# Antibody Fv design against a MoaD family protein from Thermoprotei

Target sequence: MNRSVKVKIKVYMTLPETLGWKEKIIELPRDKSTFRDLLDKLEDIKKIKDDLEKKGWRLIILVNGKHIEFLNGMDTVLNDGDEIAIFPPAAGG

Starting Fv, numbered sequentially along each chain: VH: EVQLLESGGGLEQPGGSLRLSCVVSGFTISNYWMNWVRQAPGKGLEWVAIIAPGEDLTYHADSVKGRFTISRDDSKNTLFLQMNNLRAEDTAVYYCTTQKYTRGYFTYVFWGQGTLVTVSS VL: DIVMTQSPLSLPVSPGEPASISCRSTQSLLFNGKNYLDWYLQKPGQSPQLLIYLASKRASGVPDRFSGSGSGTYFTLKISRVEAEDFGVYYCVQGMDTSPTFGQGTKLEIK

Computed backbone of the complex, before any changes:
């Protein structure tokens, strides 16, 4: 059995310019593989997320196409091969 | 002011192919989540596929995976659905629709008038 | 996937009567104090249009005879007095996923 999981994180729209990257593969220990644990390795995303939330805005965070709020939020368990897509908040029309 | 105009529907045989187009006016699709949703005659709504803003990140319903491909051309403000290996159960009106994401929440805001796809022998 | 089940599937009413439609989900739609459930109306020959979002909020231009209620896994759409323009098929939809699921629809039709 693998002692780790590998997840792919891809950031979209204005985020690549802000962050200086578009895509990363992150390896997590299997016993510390929640989305919270992922963000602990991605301080730049964590800061943007926190700053937006202070203003009442939220990143769009998808795990294999499912919005993280319909999973377990920050405590969502990630599996090997999972794909995380992160978008800036869209303005309402 | 806003219009989503689907085209490319028609009659096709099982195993055949069709390509649907949705030309959008009144807003620029590059910042929007674009979708295809279908409705079989006398039946309810079924989501088919979605494409993320500005990128080629896509998701498809299990019933169409491997057969249908959503795509976009932002320079032409146009959404596409390539439909291969058609089956009778694909017979439906196909709607182009836009999701707006506000406060962590998706809603279908604008809908086209639909294009009919009929698959029969 | 979250399965959405509506009841009834057909609802005959006379204009002026009240109507009530229910929607049940296999998973709670309540997150952070919000219920992620929408109601749409598809009038004959038309594309769907949004009526209610977040279970209870009326979309712009929707008359106050429409009200939504419920929480978690059970939701209700009520029309206090049905008007001629209200006939059509009503859908509940969970509104969070990139692969949302629709209820089967409830056809509101003239008795």
């Amino acid at each position: 059995m693998n002692r780790s999981v590998k997840v792919k994180i891809k950031v979209y729209m204005t985020l690549p310019e802000t962050l200086g990257w578009k895509e990363k593969i992150i390896e997590l220990p299997r016993d510390k593989s929640t989305f919270r644990d992922l963000l602990d390795k991605l301080e730049d995303i964590k800061k943007i997320k926190d700053d937006l939330e202070k203003k009442g805005w939220r990143l769009i965070i998808l795990v294999n196409g499912k919005h993280i709020e319909f999973l377990n939020g920050m405590d969502t368990v990630l599996n090997d091969g999972d794909e995380i897509a992160i978008f800036p908040p869209a303005a309402g029309g | 002011e806003v219009q989503l105009l689907e085209s490319g529907g028609g009659l096709e045989q099982p195993g055949g192919s069709l390509r649907l187009s949705c030309v959008v006016s009144g807003f620029t699709i590059s910042n929007y989540w674009m979708n295809w949703v279908r409705q079989a005659p006398g039946k309810g709504l079924e989501w088919v596929a979605i494409i993320a803003p500005g990128e080629d990140l896509t998701y498809h319903a299990d019933s169409v995976k491997g057969r249908f491909t959503i795509s976009r051309d932002d320079s032409k403000n146009t959404l596409f659905l390539q439909m291969n290996n058609l089956r009778a159960e694909d017979t439906a009106v196909y709607y182009c629709t836009t999701q707006k994401y506000t406060r962590g929440y998706f809603t279908y805001v604008f809908w086209g008038q639909g294009t009919l796809v009929t698959v029969s022998s | 996937d979250i399965v959405m089940t509506q009841s009834p599937l057909s609802l005959p009413v006379s204009p002026g009567e009240p109507a009530s439609i229910s929607c049940r989900s296999t998973q709670s739609l309540l997150f952070n104090g919000k219920n992620y459930l929408d109601w749409y109306l598809q009038k004959p020959g038309q594309s769907p249009q949004l009526l209610i979002y977040l279970a209870s909020k009326r979309a712009s231009g929707v008359p106050d005879r429409f009200s939504g209620s419920g929480s978690g896994t059970y939701f209700t759409l009520k029309i206090s007095r049905v008007e001629a323009e209200d006939f059509g098929v009503y859908y509940c939809v969970q509104g969070m996923d990139t692969s949302p699921t629709f209820g089967q629809g409830t056809k509101l039709e003239i008795k």

All structures and binding effects described here were computed, and none was measured.

## CDR-L3 beside target K66

The first mutant, light-chain D97->E with T98->I, ranked worse than the starting design, which remained the parent sequence. D97 had formed a salt bridge with target K66, hydrogen-bonded to the H67 backbone and touched F70, while T98 had contacted target L62 and hydrogen-bonded to the G65 backbone. Glutamate keeps the charge but reaches farther, and isoleucine lacks a hydroxyl. Either could have disturbed these polar contacts, but the mutant could not be placed reliably on the target.

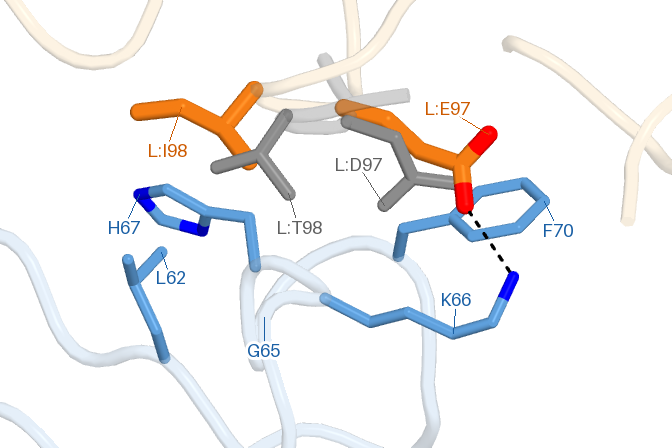
Light-chain D97->E and T98->I near target G65, K66 and H67, with old side chains in gray, new ones in orange and target residues in blue. These views use one predicted model apiece and draw its polar contacts as dashes; a bond that most other predictions lack is treated as absent in the text.

## CDR-H2 along target Y12, M13 and G65

Heavy-chain P53->W reduced predicted binding. The proline had rested against target M13, and the tryptophan mutant had no dependable binding mode. A large indole may fit poorly in the space of a compact proline ring.

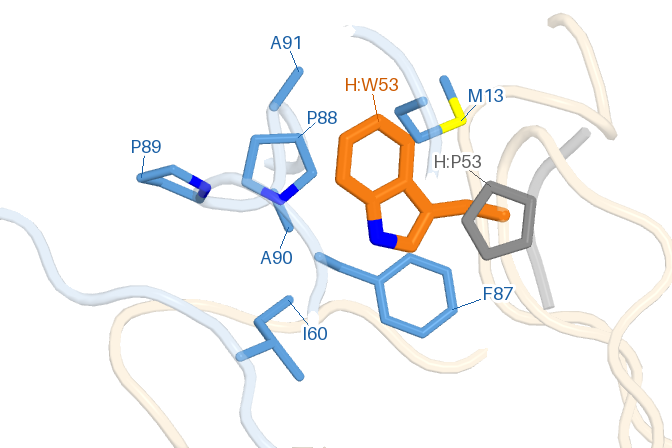
Heavy-chain P53->W with target M13, F87 and P89.

With heavy-chain E55->F, computed binding went down sharply and the modelled complex became uncertain. The glutamate had lain against target Y12. Although phenylalanine can stack with tyrosine, this position may need a polar or charged group.

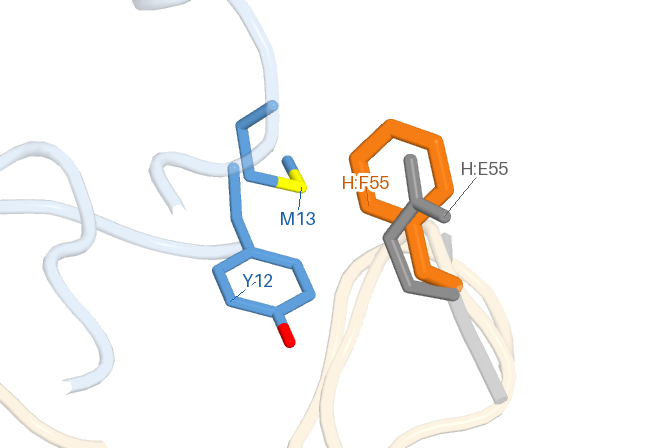
Heavy-chain E55->F beside target Y12 and M13.

Heavy-chain P53->G ranked far worse. Glycine removed the ring that had touched target M13, and no trustworthy complex emerged. Since both a larger and a smaller residue had fared poorly, proline probably contributed its particular shape and its restraint on the loop backbone.

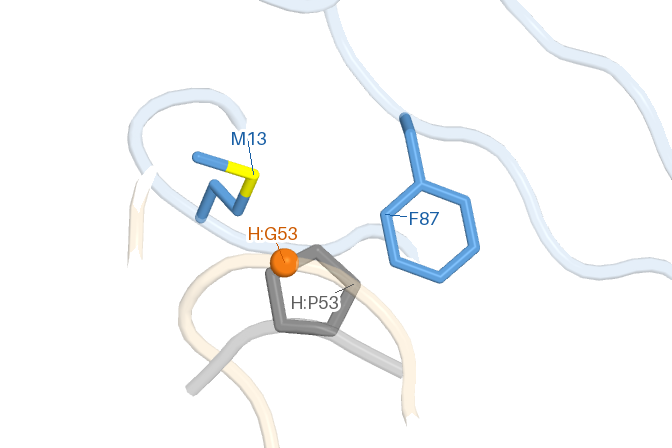
Heavy-chain P53->G near target M13 and F87.

Heavy-chain Y59->R was predicted to weaken binding greatly. The tyrosine had covered target N64 and G65 and hydrogen-bonded to the G65 backbone. A flat ring suits the exposed backbone at a glycine, and flexible, charged arginine may be a poorer match, though its position could not be established.

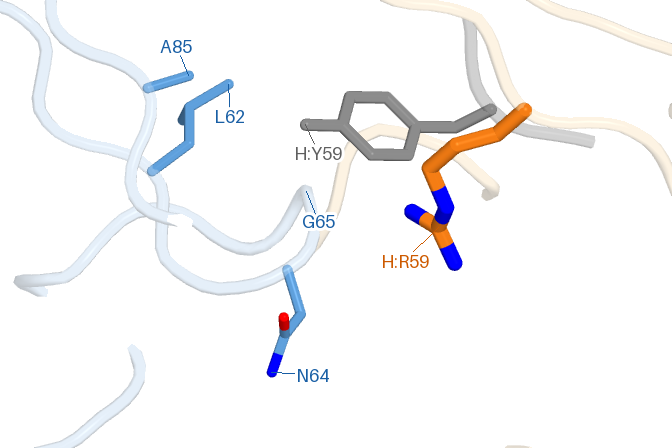
Heavy-chain Y59->R with target L62, N64 and G65.

Predicted binding was also much reduced by heavy-chain E55->L, which left the docking unresolved. Leucine is close to glutamate in size, so bulk alone seemed an unlikely cause. Both replacements had removed the carboxylate, suggesting that it mattered in a way the contact with target Y12 did not reveal.

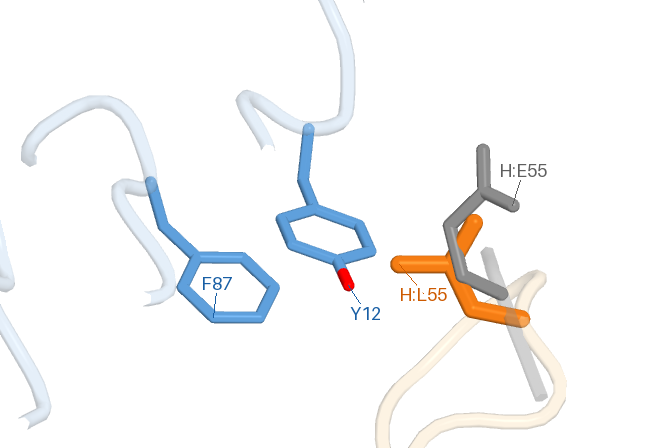
Heavy-chain E55->L near target Y12 and F87.

The heavy-chain pair P53->S and Y59->F ranked far worse. It gave up both the proline against target M13 and the hydroxyl that could bond to the target G65 backbone. No reliable complex was obtained, and the two effects could not be separated.

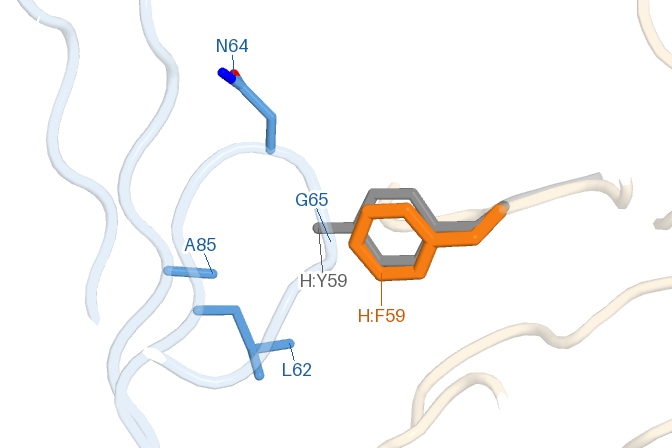
The heavy-chain Y59->F mutation of this pair, with target N64 and G65.

## CDR-H3 and neighboring loops around target I60 and H67

Heavy-chain N31->W with Y101->W left predicted binding essentially unchanged, and the parent sequence was kept. In CDR-H1, N31 had only grazed target M13, whereas W31 lay against M13 and T14. In CDR-H3, W101 kept the tyrosine's contacts with target I60 and H67 but lost its hydrogen bond to H67. A gain and a loss may have cancelled, or both may have mattered little.

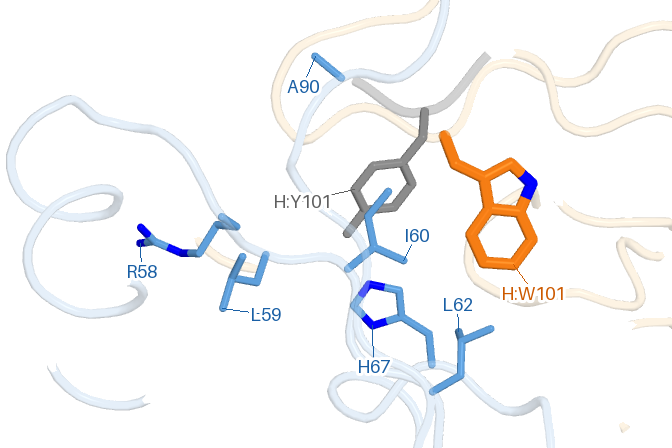
The heavy-chain Y101->W mutation of this pair, with target I60, L62 and H67.

Heavy-chain G104->N improved predicted binding and entered the parent sequence. The glycine had made only glancing contact with target H67 and E69. Asparagine reached target R58, and heavy-chain Y59 also picked up a contact with target L62. A small, neutral polar side chain plausibly suited the charged surface near R58, adding contact where glycine offered almost none.

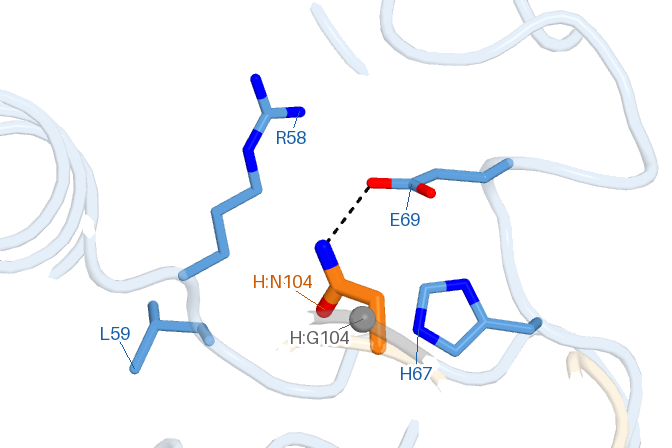
Heavy-chain G104->N with target R58, H67 and E69.

Heavy-chain Y101->F combined with light-chain T98->V was expected to reduce affinity. F101 stayed on target I60 and reached A90, but lost H67 and the hydrogen bond to it. V98 touched target L62 and G65 without threonine's hydrogen bond to the G65 backbone. The loss of two hydroxyls may have outweighed a new salt bridge between heavy-chain E55 and target K22, though neither mutation was tested alone.

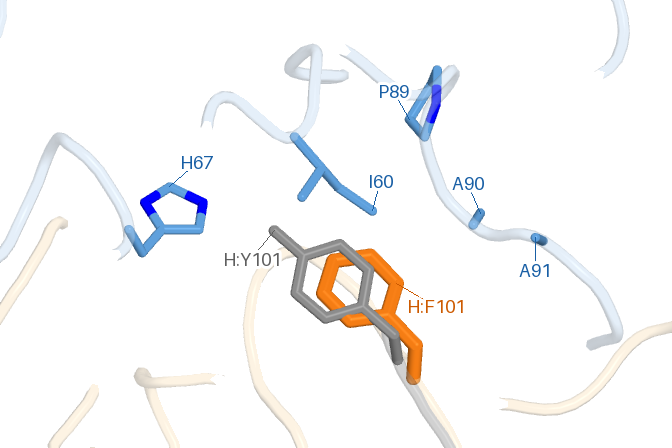
The heavy-chain Y101->F mutation of this pair, with target I60, H67 and A90.

## CDR-H2 near target M13 and F87

Computed binding dropped steeply with heavy-chain P53->S and D56->Y, and the mutant had no well-defined placement. In the parent sequence, P53 touched target M13 and F87, while D56 made no consistent contact. The result fitted a need for proline, but the added tyrosine could also have contributed.

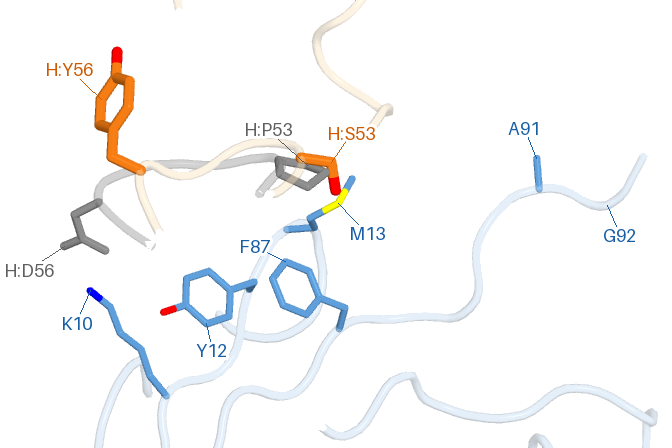
Heavy-chain P53->S and D56->Y near target Y12, M13 and F87.

## CDR-L1, CDR-L3 and CDR-H3 around target R58, E69 and F70

Light-chain N32->H with Q94->M ranked better, and both mutations were carried forward. In CDR-L1, N32 had scarcely reached target R58 and E69, whereas histidine lay against both and hydrogen-bonded to E69. Its ring can donate and accept hydrogen bonds, a useful property between opposite charges. In CDR-L3, M94 kept glutamine's contact with target F70 while presenting a less polar surface to the ring. Either mutation, or both, could have produced the gain.

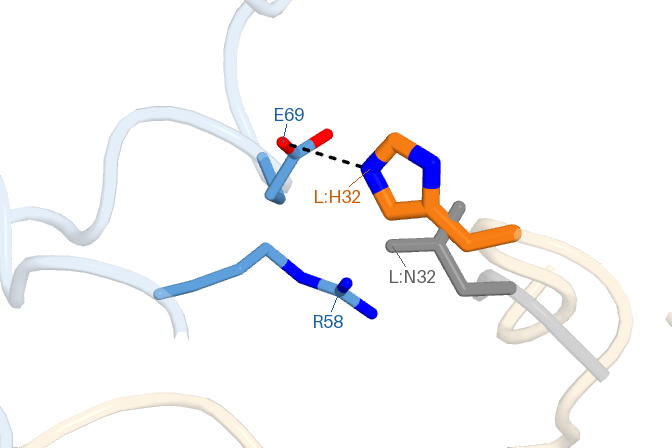
The light-chain N32->H mutation of this pair, with target R58 and E69.

The reversion heavy-chain N104->G was predicted to weaken binding, so asparagine stayed. In this parent sequence, N104 contacted target R58 and hydrogen-bonded to the backbone of G56 and R58. Glycine kept no stable contact, and a new one between heavy-chain N31 and target M13 did not compensate. This supported the inference that the asparagine anchored CDR-H3 to the target's loop.

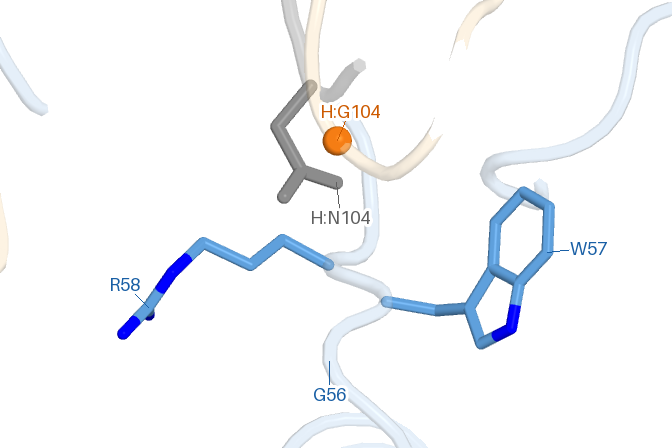
Heavy-chain N104->G with target G56, W57 and R58.

## CDR-H2 and CDR-L3 around target L62

Heavy-chain L57->W was expected to enhance affinity and became part of the parent sequence. Leucine had touched target Y12 and F87. Tryptophan kept both and extended to L62, G65 and A85, suggesting that this broad, largely hydrophobic patch had room for a wider ring.

Elsewhere, heavy-chain E55 gained a hydrogen bond to the target M13 backbone, and heavy-chain R103 and N104 met the target's own W57. Heavy-chain W33 and Y59 lost contact with target L62, and light-chain D97 stopped packing against target K66 while keeping the salt bridge.

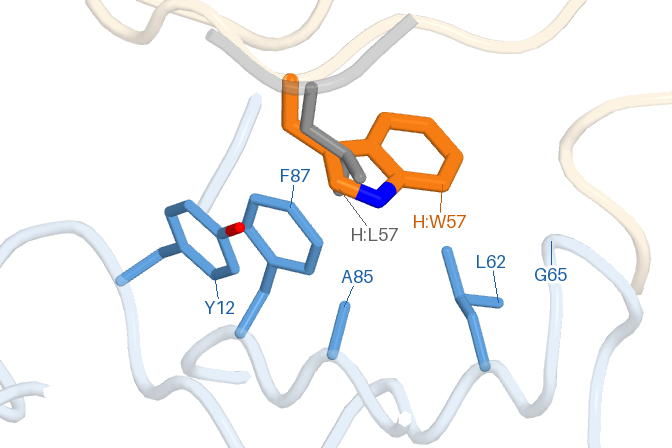
Heavy-chain L57->W with target Y12, L62, G65, A85 and F87.

Predicted binding fell with heavy-chain Y59->R and light-chain D97->F. This time arginine had a defined position, touching target G65 as tyrosine did. F97 still contacted target H67, but lost the hydrogen bond to its backbone, the K66 salt bridge and the F70 contact. Among other shifts, light-chain D1 paired with target K66, and heavy-chain Y101 moved from target I60 to W57. Losing aspartate's polar contacts was a plausible cost, but Y59->R had already ranked far worse alone in the starting design.

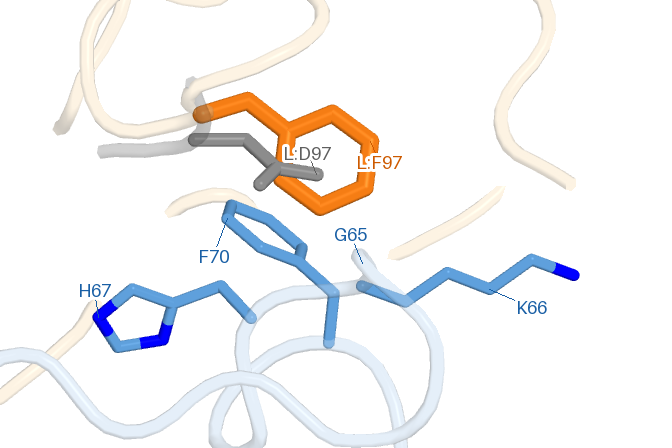
The light-chain D97->F mutation of this pair, with target K66, H67 and F70.

Light-chain T98->A ranked worse. Threonine had contacted target L62, which alanine was apparently too short to reach consistently. Heavy-chain R103 also lost its contact with target W57.

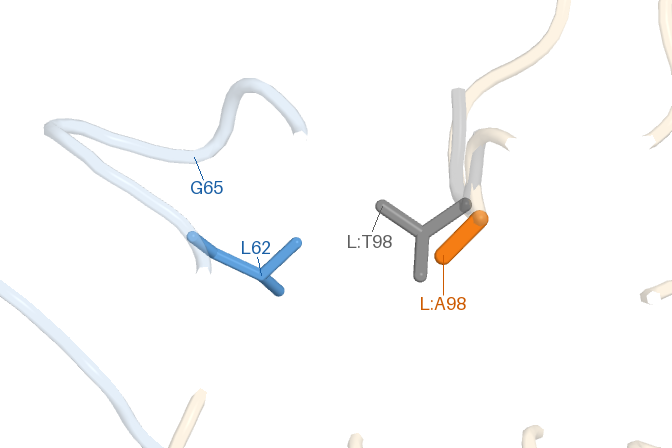
Light-chain T98->A near target L62 and G65.

Light-chain T98->H lowered computed binding. Histidine kept the contact with target L62, but light-chain D97 lost its hydrogen bond to the target H67 backbone, and heavy-chain R103 left target W57. New contacts from heavy-chain P53 and Y101 and light-chain D1 did not make up for this. The larger ring may have displaced its neighbors, suggesting that threonine's size suited the site.

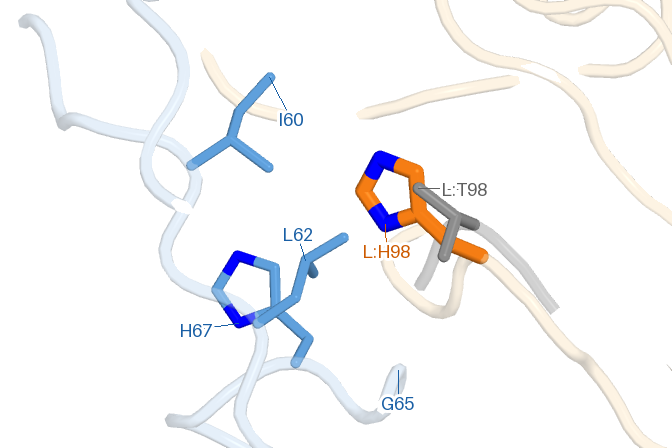
Light-chain T98->H with target L62, G65 and H67.

## The resulting Fv

The best design carried heavy-chain L57->W and G104->N with light-chain N32->H and Q94->M. It ranked far better than the start, and its interface was predicted with confidence.

Final sequence: VH: EVQLLESGGGLEQPGGSLRLSCVVSGFTISNYWMNWVRQAPGKGLEWVAIIAPGEDWTYHADSVKGRFTISRDDSKNTLFLQMNNLRAEDTAVYYCTTQKYTRNYFTYVFWGQGTLVTVSS VL: DIVMTQSPLSLPVSPGEPASISCRSTQSLLFHGKNYLDWYLQKPGQSPQLLIYLASKRASGVPDRFSGSGSGTYFTLKISRVEAEDFGVYYCVMGMDTSPTFGQGTKLEIK

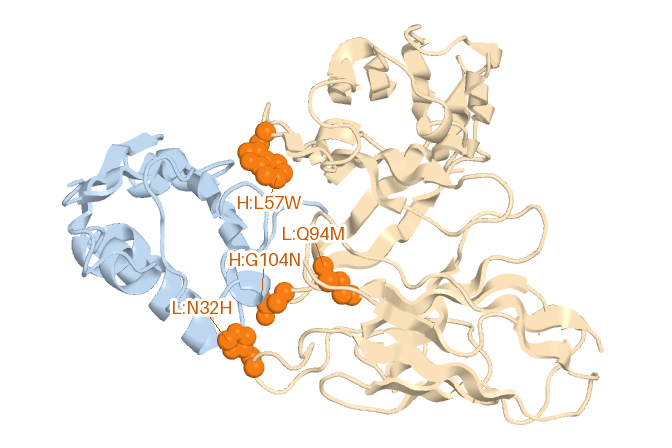
The whole final complex, with the target in pale blue, the Fv in pale orange and side chains that differ from the start as orange spheres.

## What the predictions favor against this target

The predictions favored broad aromatic coverage of target Y12, L62, A85 and F87, supplied by tryptophan at heavy-chain 57 with W33 also on F87. Around it, they favored heavy-chain P53 against target M13, E55 beside Y12 and the M13 backbone, and Y59 over G65. Target I60 was covered by the rings of heavy-chain Y101 and F106, and target F70 by light-chain I2, Q27, L29, F31, M94 and M96.

The polar sites favored well-placed hydrogen-bonding groups: asparagine at heavy-chain 104 for the target G56 and R58 backbone, and aspartate at light-chain 97 for target K66 and the H67 backbone. Histidine at light-chain 32 bridged target R58 and E69, though its predicted benefit was seen only together with M94. Light-chain 98 did best as threonine, reaching target L62.

The predictions argued against replacing heavy-chain P53, putting hydrophobic residues at heavy-chain 55, arginine at 59 or glycine at 104, and shrinking or enlarging light-chain T98. Replacements of light-chain D97 also ranked worse, although each came with a second mutation.